# Fitting a helical minibinder to a Corynebacterium regulator

A tyrosine sits on one helix of this target site, offering a binder both an aromatic face to pack against and a hydroxyl for hydrogen bonding. It belongs to a putative transcriptional regulator from Corynebacterium, and the sequence used may be just one domain of that protein.

Target sequence: MRSTPAVNLPPSKQPALSSAELVDSQRAAQLFKVLADATRLQILYIIAHNTEREICAIDLSSALNVSAPTVTHHMKKLVDVNLVQRRKQGKWAYYAIVPKEFARVHALIASL

Starting binder: NKGGELSEESIEEMMEMEEEFEEFIEERERIKKKVEKLLKLAEELKKKGGDDDDAEELDEIITLLKVMLAVLNIYFIIFMQEFMRKMKKLLN

The two are predicted to dock like this:
């Protein structure tokens, strides 16, 4: 039997993602992975209820009854995806929600 | 543009804020009802059983839907805090 011919289609006709679409999908997946954690959601509720003041790690450790290193671990993940902003004042770290980023996540959900 | 408590500019901004609030609540309720319906269906499907691989996929979907509800709630809190702050500023 004869060999099957190779398919040599022009590259311009292949399915592709734009650079913006690739970055957007990677960011969305990263955001939802960070949000899919009970402790991190509880942290966000606490901070959201206290928008008039920034919350420090000790407040979170006490409210959630978890160790300070555990709080620091979770806060790093939230800061890395820009859901929370960190501000250092002396040797204390304070945290606040980034409202613009939450609006973006909400818009993603609303597009369903 | 006198800084009076009820300037024409303040009244117009308050009316725009009220319209924005009503639109926000309507959109939120629409999304929330859809997500809650999907969550209820996913949980009912999990109770009916199936093989263990289907149950794990349903658990992932249930987790995602619960995250969506939490984000809707967190965003509502954020929106209300900003709304109340802006209203307080306009009245003072």
């Amino acid at each position: 039997m004869r060999s099957t011919p190779a398919v040599n289609l022009p590259p311009s006709k292949q399915p592709a993602l734009s650079s913006a679409e690739l970055v957007d999908s990677q960011r969305a997946a990263q955001l939802f992975k960070v949000l899919a954690d009970a402790t991190r959601l509880q942290i966000l509720y606490i901070i959201a209820h206290n928008t008039e003041r920034e919350i420090c790690a000790i407040d979170l450790s006490s409210a959630l009854n978890v160790s300070a290193p555990t709080v620091t671990h979770h806060m790093k993940k939230l800061v890395d995806v820009n859901l929370v902003q960190r501000r250092k004042q002396g040797k204390w770290a304070y945290y606040a929600i980034v409202p613009k980023e939450f609006a973006r996540v909400h818009a993603l959900i609303a597009s369903l | 543009n006198k800084g009076g408590e009820l300037s024409e500019e303040s009244i117009e901004e308050m009316m725009e804020m009220e319209e924005e609030f009503e639109e926000f609540i309507e959109e939120r309720e629409r999304i929330k009802k859809k997500v809650e319906k999907l969550l209820k269906l996913a949980e009912e499907l999990k109770k009916k059983g199936g093989d263990d691989d289907d149950a794990e996929e349903l658990d992932e979907i249930i987790t995602l839907l619960k995250v969506m509800l939490a984000v809707l709630n967190i965003y509502f809190i954020i929106f209300m805090q900003e709304f109340m702050r802006k209203m307080k500023k306009l009245l003072n």

The structures and changes in binding described here were all predicted, never measured.

The 92-residue binder met the target mainly through its second helix, with the first alongside. A script chose the replacements, all on the binder. Each variant was compared with the parent sequence, meaning the best design up to that point.

## 1. Val67 and Ile74

The first variant combined Val67 to Leu with Ile74 to Met. Val67 had rested on the target's Phe32, Leu35 and Ala36, and Ile74 on its Leu44, Tyr45 and Phe102. The pair was predicted to be very unfavorable for binding.

Leu67 traded Ala36 for Leu41, Met74 kept the old partners, and the binder's Asn73 lost its hydrogen bond to Tyr45. Longer side chains may have disturbed a close fit.

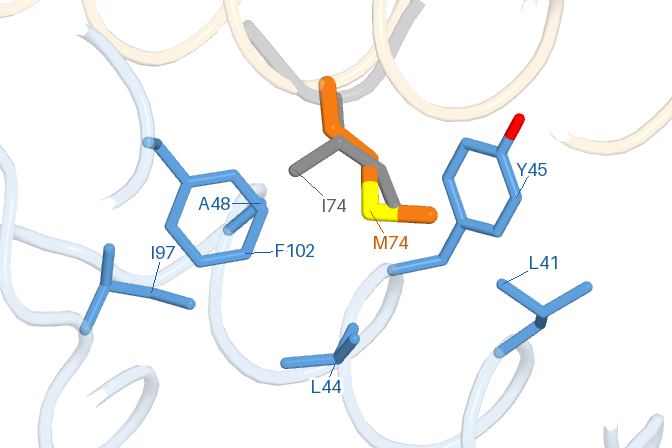
Ile74 to Met near the target's Leu44, Tyr45 and Phe102, with the old side chain gray, the new one orange and target residues blue. These views use one predicted model apiece and draw its polar contacts as dashes; the discussion ignores those that don't recur across predictions.

## 2. Phe24 and Ala70

Phe24 to Asp came with Ala70 to Asp. Phe24 had no stable target contact, while Ala70 lay against the target's Leu41. Predicted affinity roughly matched that of the parent sequence, which was retained.

Asp24 stayed clear of the target. Asp70 kept Leu41 and hydrogen-bonded to the target's Tyr45, a gain perhaps offset by the cost of partly burying a charge.

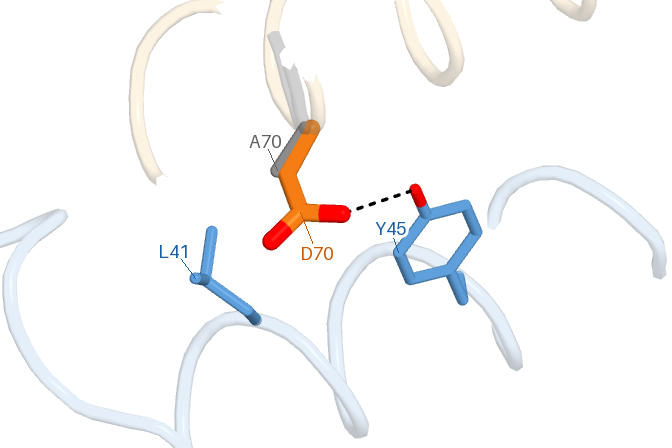
Ala70 to Asp beside the target's Leu41 and Tyr45.

## 3. Glu27 and Gln81

Next were Glu27 to Arg and Gln81 to Phe. Glu27 had grazed the target's Ala110, and Gln81 had hydrogen-bonded to its Thr51. This variant was dropped, as it was predicted to bind worse.

Arg27 gained a hydrogen bond to the Ala110 backbone. Phe81 still touched Thr51 but could not bond to it, so this loop may prefer a polar neighbor.

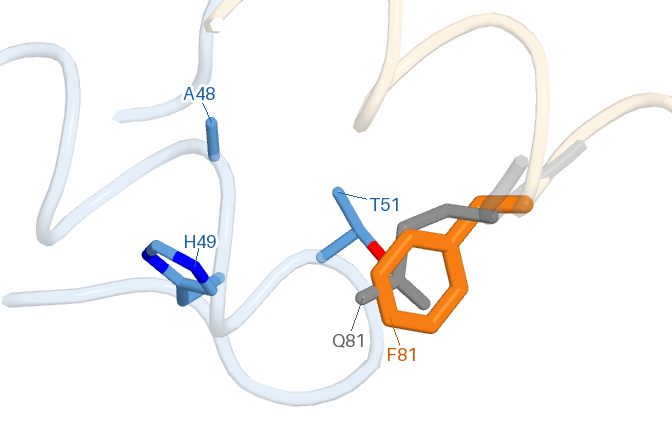
Gln81 to Phe near the target's Ala48, His49 and Thr51.

## 4. Leu64 and Tyr75

Leu64 to Ile was paired with Tyr75 to Phe. Leu64 had leaned on the target's Phe32, and Tyr75 on its Phe102, Ala103 and His106. Together the replacements made the binder a weaker one in the prediction.

Ile64 lost steady contact with Phe32, while Phe75 kept the tyrosine's partners. Either the lost packing or the missing hydroxyl could have been responsible.

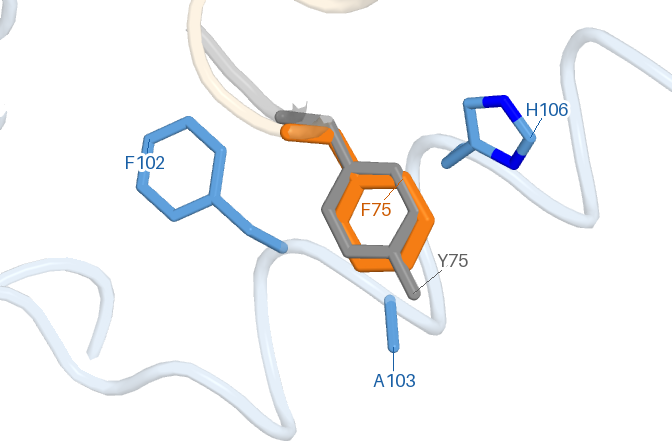
Tyr75 to Phe against the target's Phe102, Ala103 and His106.

## 5. Tyr75 and Ile77

Here Tyr75 to Phe accompanied Ile77 to Val. Tyr75 had covered the target's Phe102, Ala103 and His106, and Ile77 its Tyr45, Ala48 and His49. The combination was computed to be strongly unfavorable for binding.

Phe75 again kept its neighbors, but Val77, one carbon smaller than isoleucine, no longer reached Tyr45. Leaving that ring less covered probably contributed.

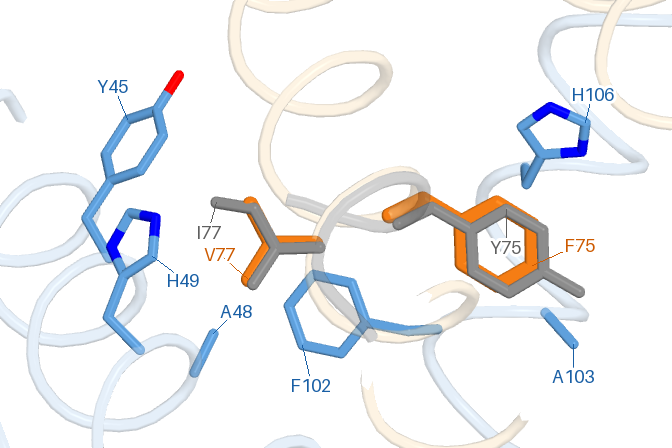
Tyr75 to Phe and Ile77 to Val, with the target's Tyr45, His49, Phe102 and His106.

## 6. Lys34 and Leu72

Lys34 to Leu and Leu72 to Pro altered residues with only light contacts, Lys34 with the target's Leu112 and Leu72 with its His106 and Ile109. Modelled affinity decreased relative to the parent sequence.

Leu34 had no stable partner. Pro72 packed against His106, and the binder's first helix gained contacts with His106 and Ile109. Proline lacks the backbone hydrogen that a helix needs, so strain may have outweighed those gains.

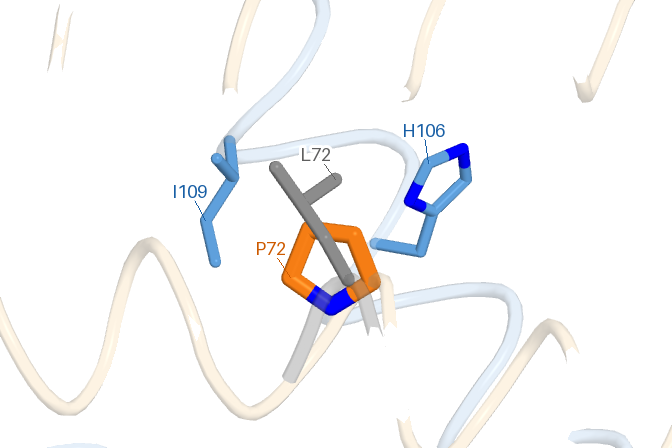
Leu72 to Pro near the target's His106 and Ile109.

## 7. Met68 and Ile77

This variant carried Met68 to Trp and Ile77 to His. Met68 had nestled against the target's Ile109 and Leu112, and Ile77 against its Tyr45, Ala48 and His49. It was discarded, with far worse predicted binding.

The binder could not be placed reliably, leaving no contacts to interpret. Rigid rings may have fitted poorly where aliphatic chains had been.

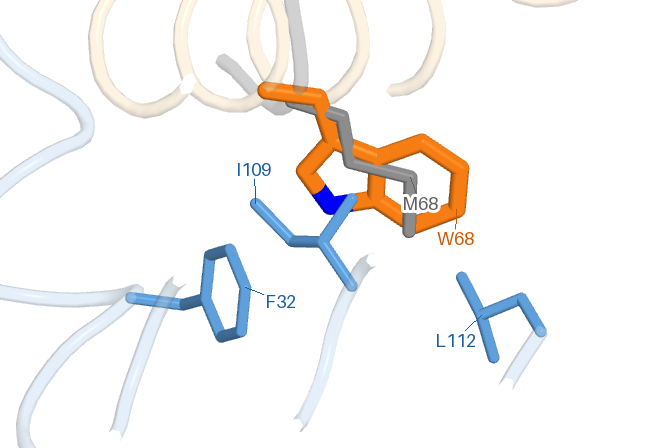
Met68 to Trp with the target's Phe32, Ile109 and Leu112.

## 8. Met68 and Ile74

Met68 to Tyr was joined by Ile74 to Thr. Met68 had touched the target's Ile109 and Leu112, and Ile74 its Leu44, Tyr45 and Phe102. These changes were expected to make the binder hold the target much less well.

The docking arrangement was again uncertain. A ring at 68 may have crowded the interface, or the small, polar threonine may have underfilled a hydrophobic hollow.

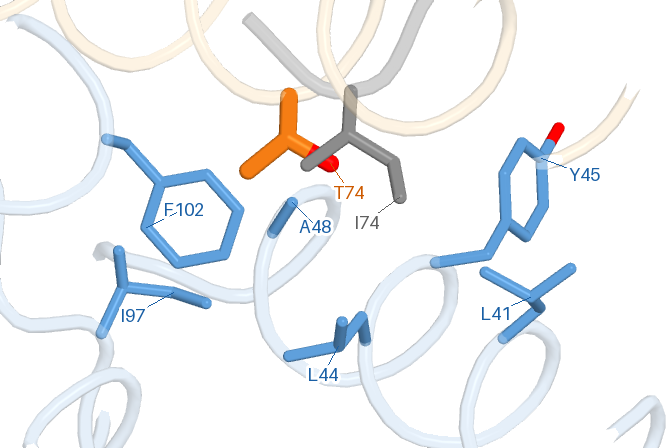
Ile74 to Thr among the target's Leu41, Leu44, Tyr45 and Phe102.

## 9. Glu27 and Leu64

Glu27 to Asp and Leu64 to Gln followed. Glu27 had brushed the target's Ala110, and Leu64 had packed against its Phe32. The pair was about neutral for predicted binding and was not carried forward.

Asp27 fell out of contact and Gln64 only skimmed Phe32, while the binder's Lys34 gained a hydrogen bond to the backbone of the target's Leu112. Close packing at 64 seemed dispensable, or was compensated.

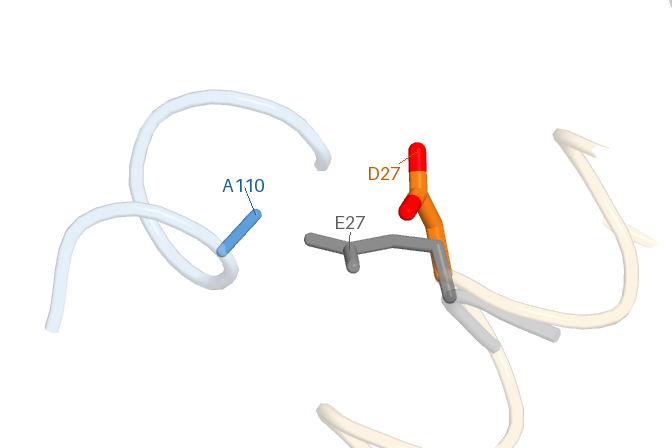
Glu27 to Asp near the target's Ala110.

## 10. Leu64 and Tyr75

Leu64 to Lys was tried with Tyr75 to Phe, changing the residues that met the target's Phe32 and its Phe102, Ala103 and His106, respectively. Computed affinity fell below that of the parent sequence.

Lys64 made only glancing contact with Phe32, and Phe75 packed as before. Since similar loosening at 64 had been tolerated in variant 9, suspicion fell on the lost hydroxyl, though it was never tested alone.

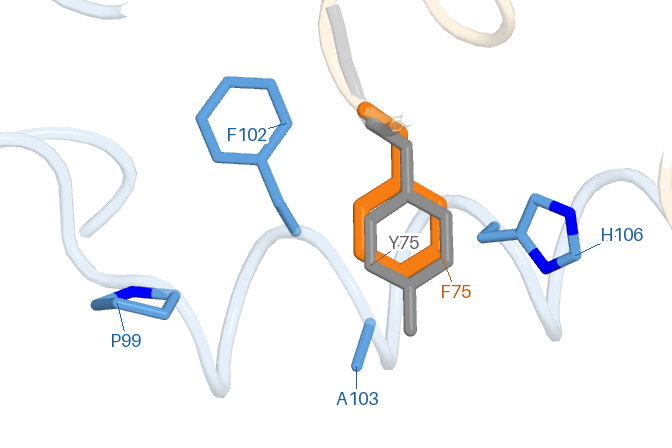
Tyr75 to Phe beside the target's Pro99, Phe102, Ala103 and His106.

## 11. Lys34 and Ile77

The replacements were Lys34 to Arg and Ile77 to Arg. Lys34 had just reached the target's Leu112, and Ile77 had lain across its Tyr45, Ala48 and His49. The variant was set aside as a weaker predicted binder.

Arg34 behaved much like lysine. Arg77 kept Ala48 and His49 but lost Tyr45, as valine had, suggesting that isoleucine's shape suited that ring.

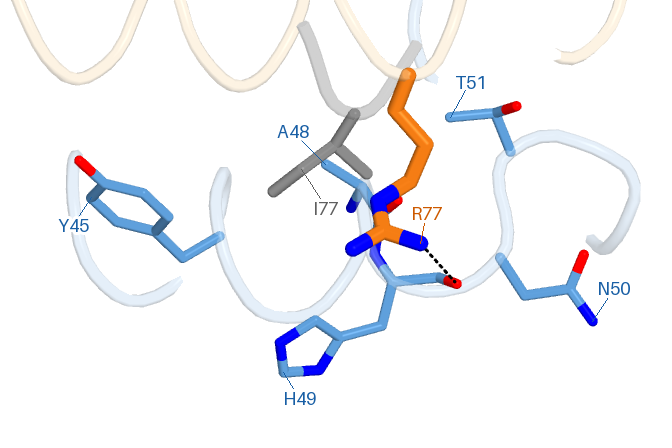
Ile77 to Arg near the target's Tyr45, Ala48, His49 and Thr51.

## 12. Leu38 and Glu82

Leu38 to Lys and Glu82 to Met changed residues that had no consistent contact with the target. In the prediction they made the binder bind better, and this variant became the parent sequence.

Lys38 hydrogen-bonded to the backbone of the target's C-terminal Leu112, and Met82 packed against its Pro99. Nearby, the binder's Val71 gained Leu35 and its Ile78 gained Ala48. A long hydrogen-bond donor suits an exposed chain end, and methionine suits proline's nonpolar ring, so either replacement could have helped.

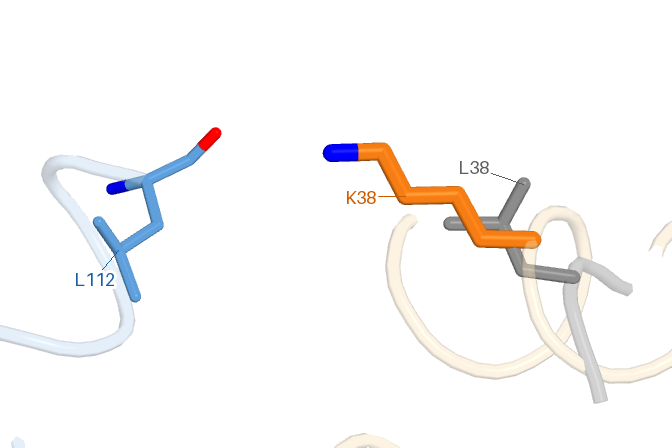
Leu38 to Lys beside the target's Leu112.

## 13. Val67 and Asn73

Val67 to His came with Asn73 to Asp. Val67 had sat on the target's Phe32, Leu35 and Ala36, and Asn73 had hydrogen-bonded to its Tyr45. The pair was modelled as highly unfavorable for binding.

His67 touched Ala36 and Leu41 but abandoned Phe32 and Leu35, while Asp73 met Tyr45 without the hydrogen bond. As in variant 1, a larger residue at 67 coincided with losing that bond, leaving the causes entangled.

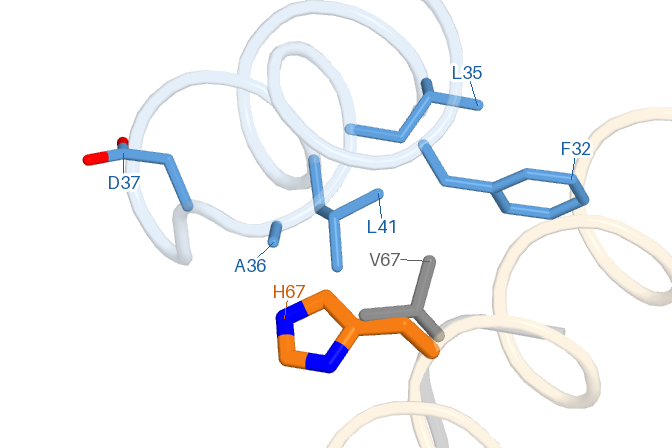
Val67 to His near the target's Phe32, Leu35, Ala36 and Leu41.

## 14. Ile31 and Tyr75

Ile31 to Thr was combined with Tyr75 to His. Ile31 had touched the target's Ala110, and Tyr75 its Phe102, Ala103 and His106. Predicted affinity increased, and both replacements entered the parent sequence, joining Lys38 and Met82.

Thr31 reached Ile109 as well as Ala110. His75 preserved the ring packing and added a hydrogen bond to His106, which also gained contacts from the binder's Phe24, Glu27 and Arg28. The smaller side chains may have let the first helix settle closer.

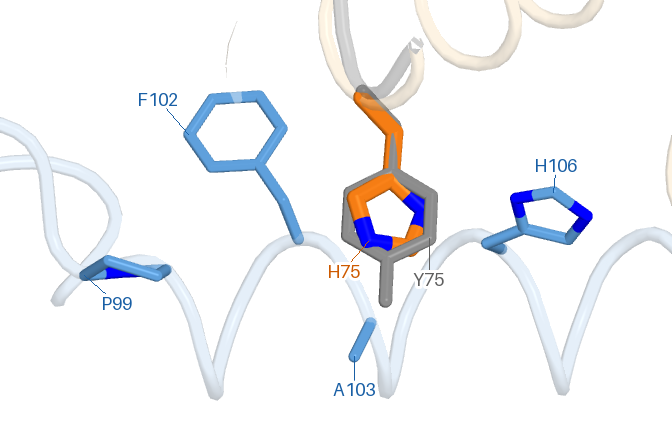
Tyr75 to His with the target's Pro99, Phe102, Ala103 and His106.

## 15. Phe76 and Lys89

Phe76 to Lys and Lys89 to Arg involved positions with no lasting target contact. The variant was predicted to bind worse and was left behind.

Neither new residue engaged the target. Its His106 gained the binder's Thr31 but lost Phe24 and Glu27, and its Phe32 lost Val67. The effect was presumably indirect, and the contacts did not reveal its origin.

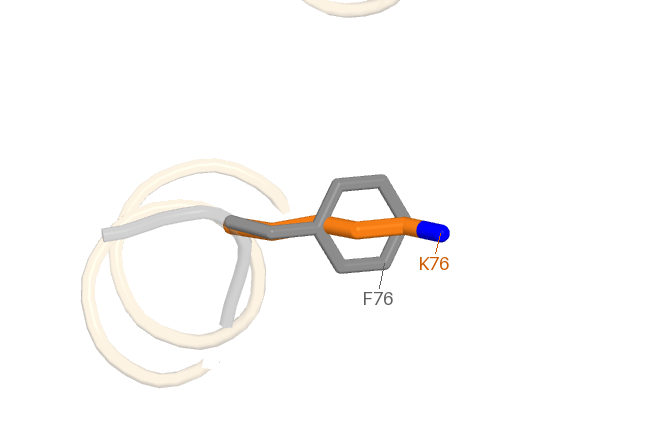
Phe76 to Lys, with no target residue close enough to draw.

## 16. Asn73 and His75

Asn73 to Leu was paired with His75 to Phe. In this parent, Asn73 had simply packed against the target's Tyr45, while His75 had touched its Phe102 and Ala103 and bonded to His106. The replacements made predicted binding far weaker.

Leu73 scarcely met Tyr45. Phe75 kept the packing without the hydrogen bond, and the binder's Phe24, Glu27 and Arg28 all left His106. This again suggested a preference for a polar group at 75.

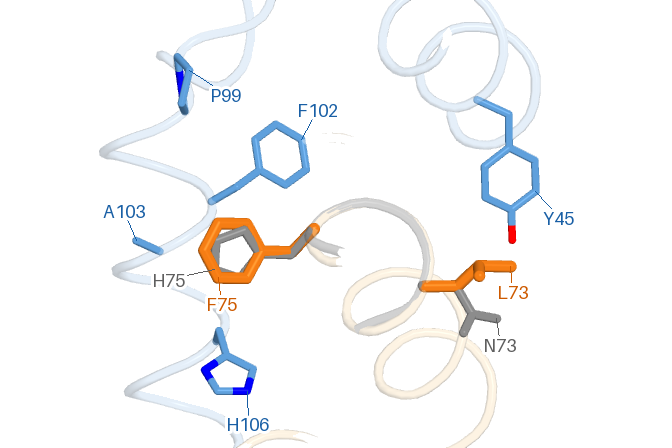
His75 to Phe and Asn73 to Leu, with the target's Tyr45, Phe102 and His106.

## 17. Ala70 and Ile74

Ala70 to Gln and Ile74 to Phe sat a helical turn apart. Ala70 had touched the target's Leu41, and Ile74 its Leu44, Tyr45 and Phe102. The combination was unfavorable for computed binding.

Gln70 hydrogen-bonded to Tyr45 and Phe74 added Leu41, but the binder's Val71, Leu72 and Asn73 lost contact with Leu35, Ile109 and Tyr45, respectively. The added bulk may have propped the helix away from the target.

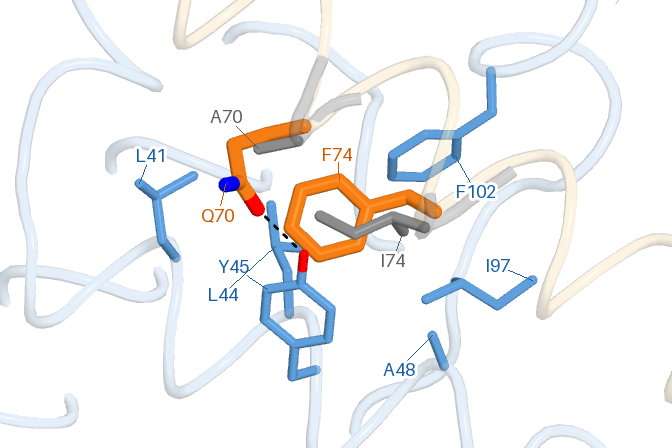
Ile74 to Phe and Ala70 to Gln near the target's Leu41, Leu44, Tyr45 and Phe102.

## 18. Ile74 and Gln81

Ile74 to Pro came with Gln81 to Asn. Ile74 had filled the space by the target's Leu44, Tyr45 and Phe102, and Gln81 had rested on its His49 and Thr51. Expected affinity dropped sharply relative to the parent sequence.

No dependable binding arrangement emerged. Proline probably both disrupted the helix and removed central packing, although the shorter Asn81 may have contributed.

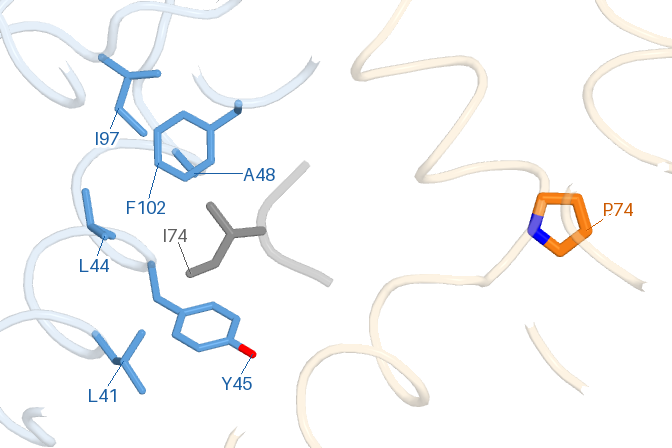
Ile74 to Pro, overlaid on the parent's pose, near the target's Leu44, Tyr45 and Phe102.

## 19. His75 and Ile78

His75 to Gln accompanied Ile78 to Val. His75 had met the target's Phe102, Ala103 and His106, and Ile78 its Ala48, Ile97, Pro99 and Phe102. Predicted to bind worse, the variant was dropped.

Gln75 kept the His106 hydrogen bond but lost Ala103, and Val78 lost Phe102. At His106, the binder's Thr31 took over from Phe24, Glu27 and Arg28. A hydrogen bond apparently could not make up for thinner packing.

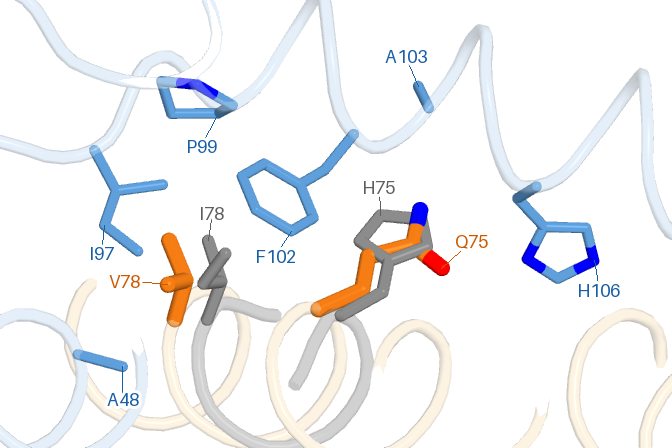
Ile78 to Val and His75 to Gln, with the target's Ile97, Pro99, Phe102 and His106.

## What this target wants

Variant 14 was the best design, carrying Ile31 to Thr, Leu38 to Lys, Tyr75 to His and Glu82 to Met. It had a confidently modelled interface and far better predicted binding than the start.

Final binder: NKGGELSEESIEEMMEMEEEFEEFIEERERTKKKVEKKLKLAEELKKKGGDDDDAEELDEIITLLKVMLAVLNIHFIIFMQMFMRKMKKLLN

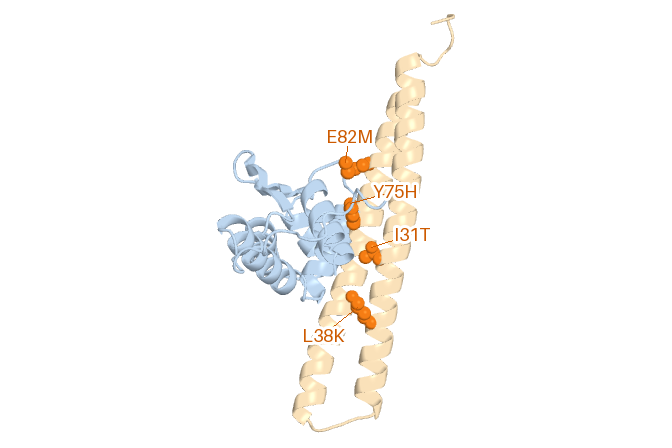
The final complex, with the target pale blue, the binder pale orange and side chains that differ from the start as orange spheres.

Replacements always came in pairs, so preferences at single positions are inferences. The predictions favor a closely fitted aliphatic stripe on the binder's second helix. Val67, Met68 and Val71 covered the target surface formed by Phe32, Leu35 and Ile109, while Ile74, Ile77 and Ile78 covered the one around Tyr45, Ala48 and Phe102.

Beside that stripe, they favor a small polar ring at binder position 75, able to pack on the target's Phe102 and bond to its His106, with a small Thr31 nearby. At the edges, they favor a long donor such as Lys38 for the target's C-terminus, a nonpolar Met82 for Pro99, and polar Asn73 and Gln81 beside Tyr45 and Thr51.

They argue against prolines in the binding helix, rings at 67, 68 or 74, phenylalanine at 75, and trimming the central isoleucines. Extra contacts did not reliably improve predicted binding, and the variants that advanced added theirs while leaving the hydrophobic stripe intact.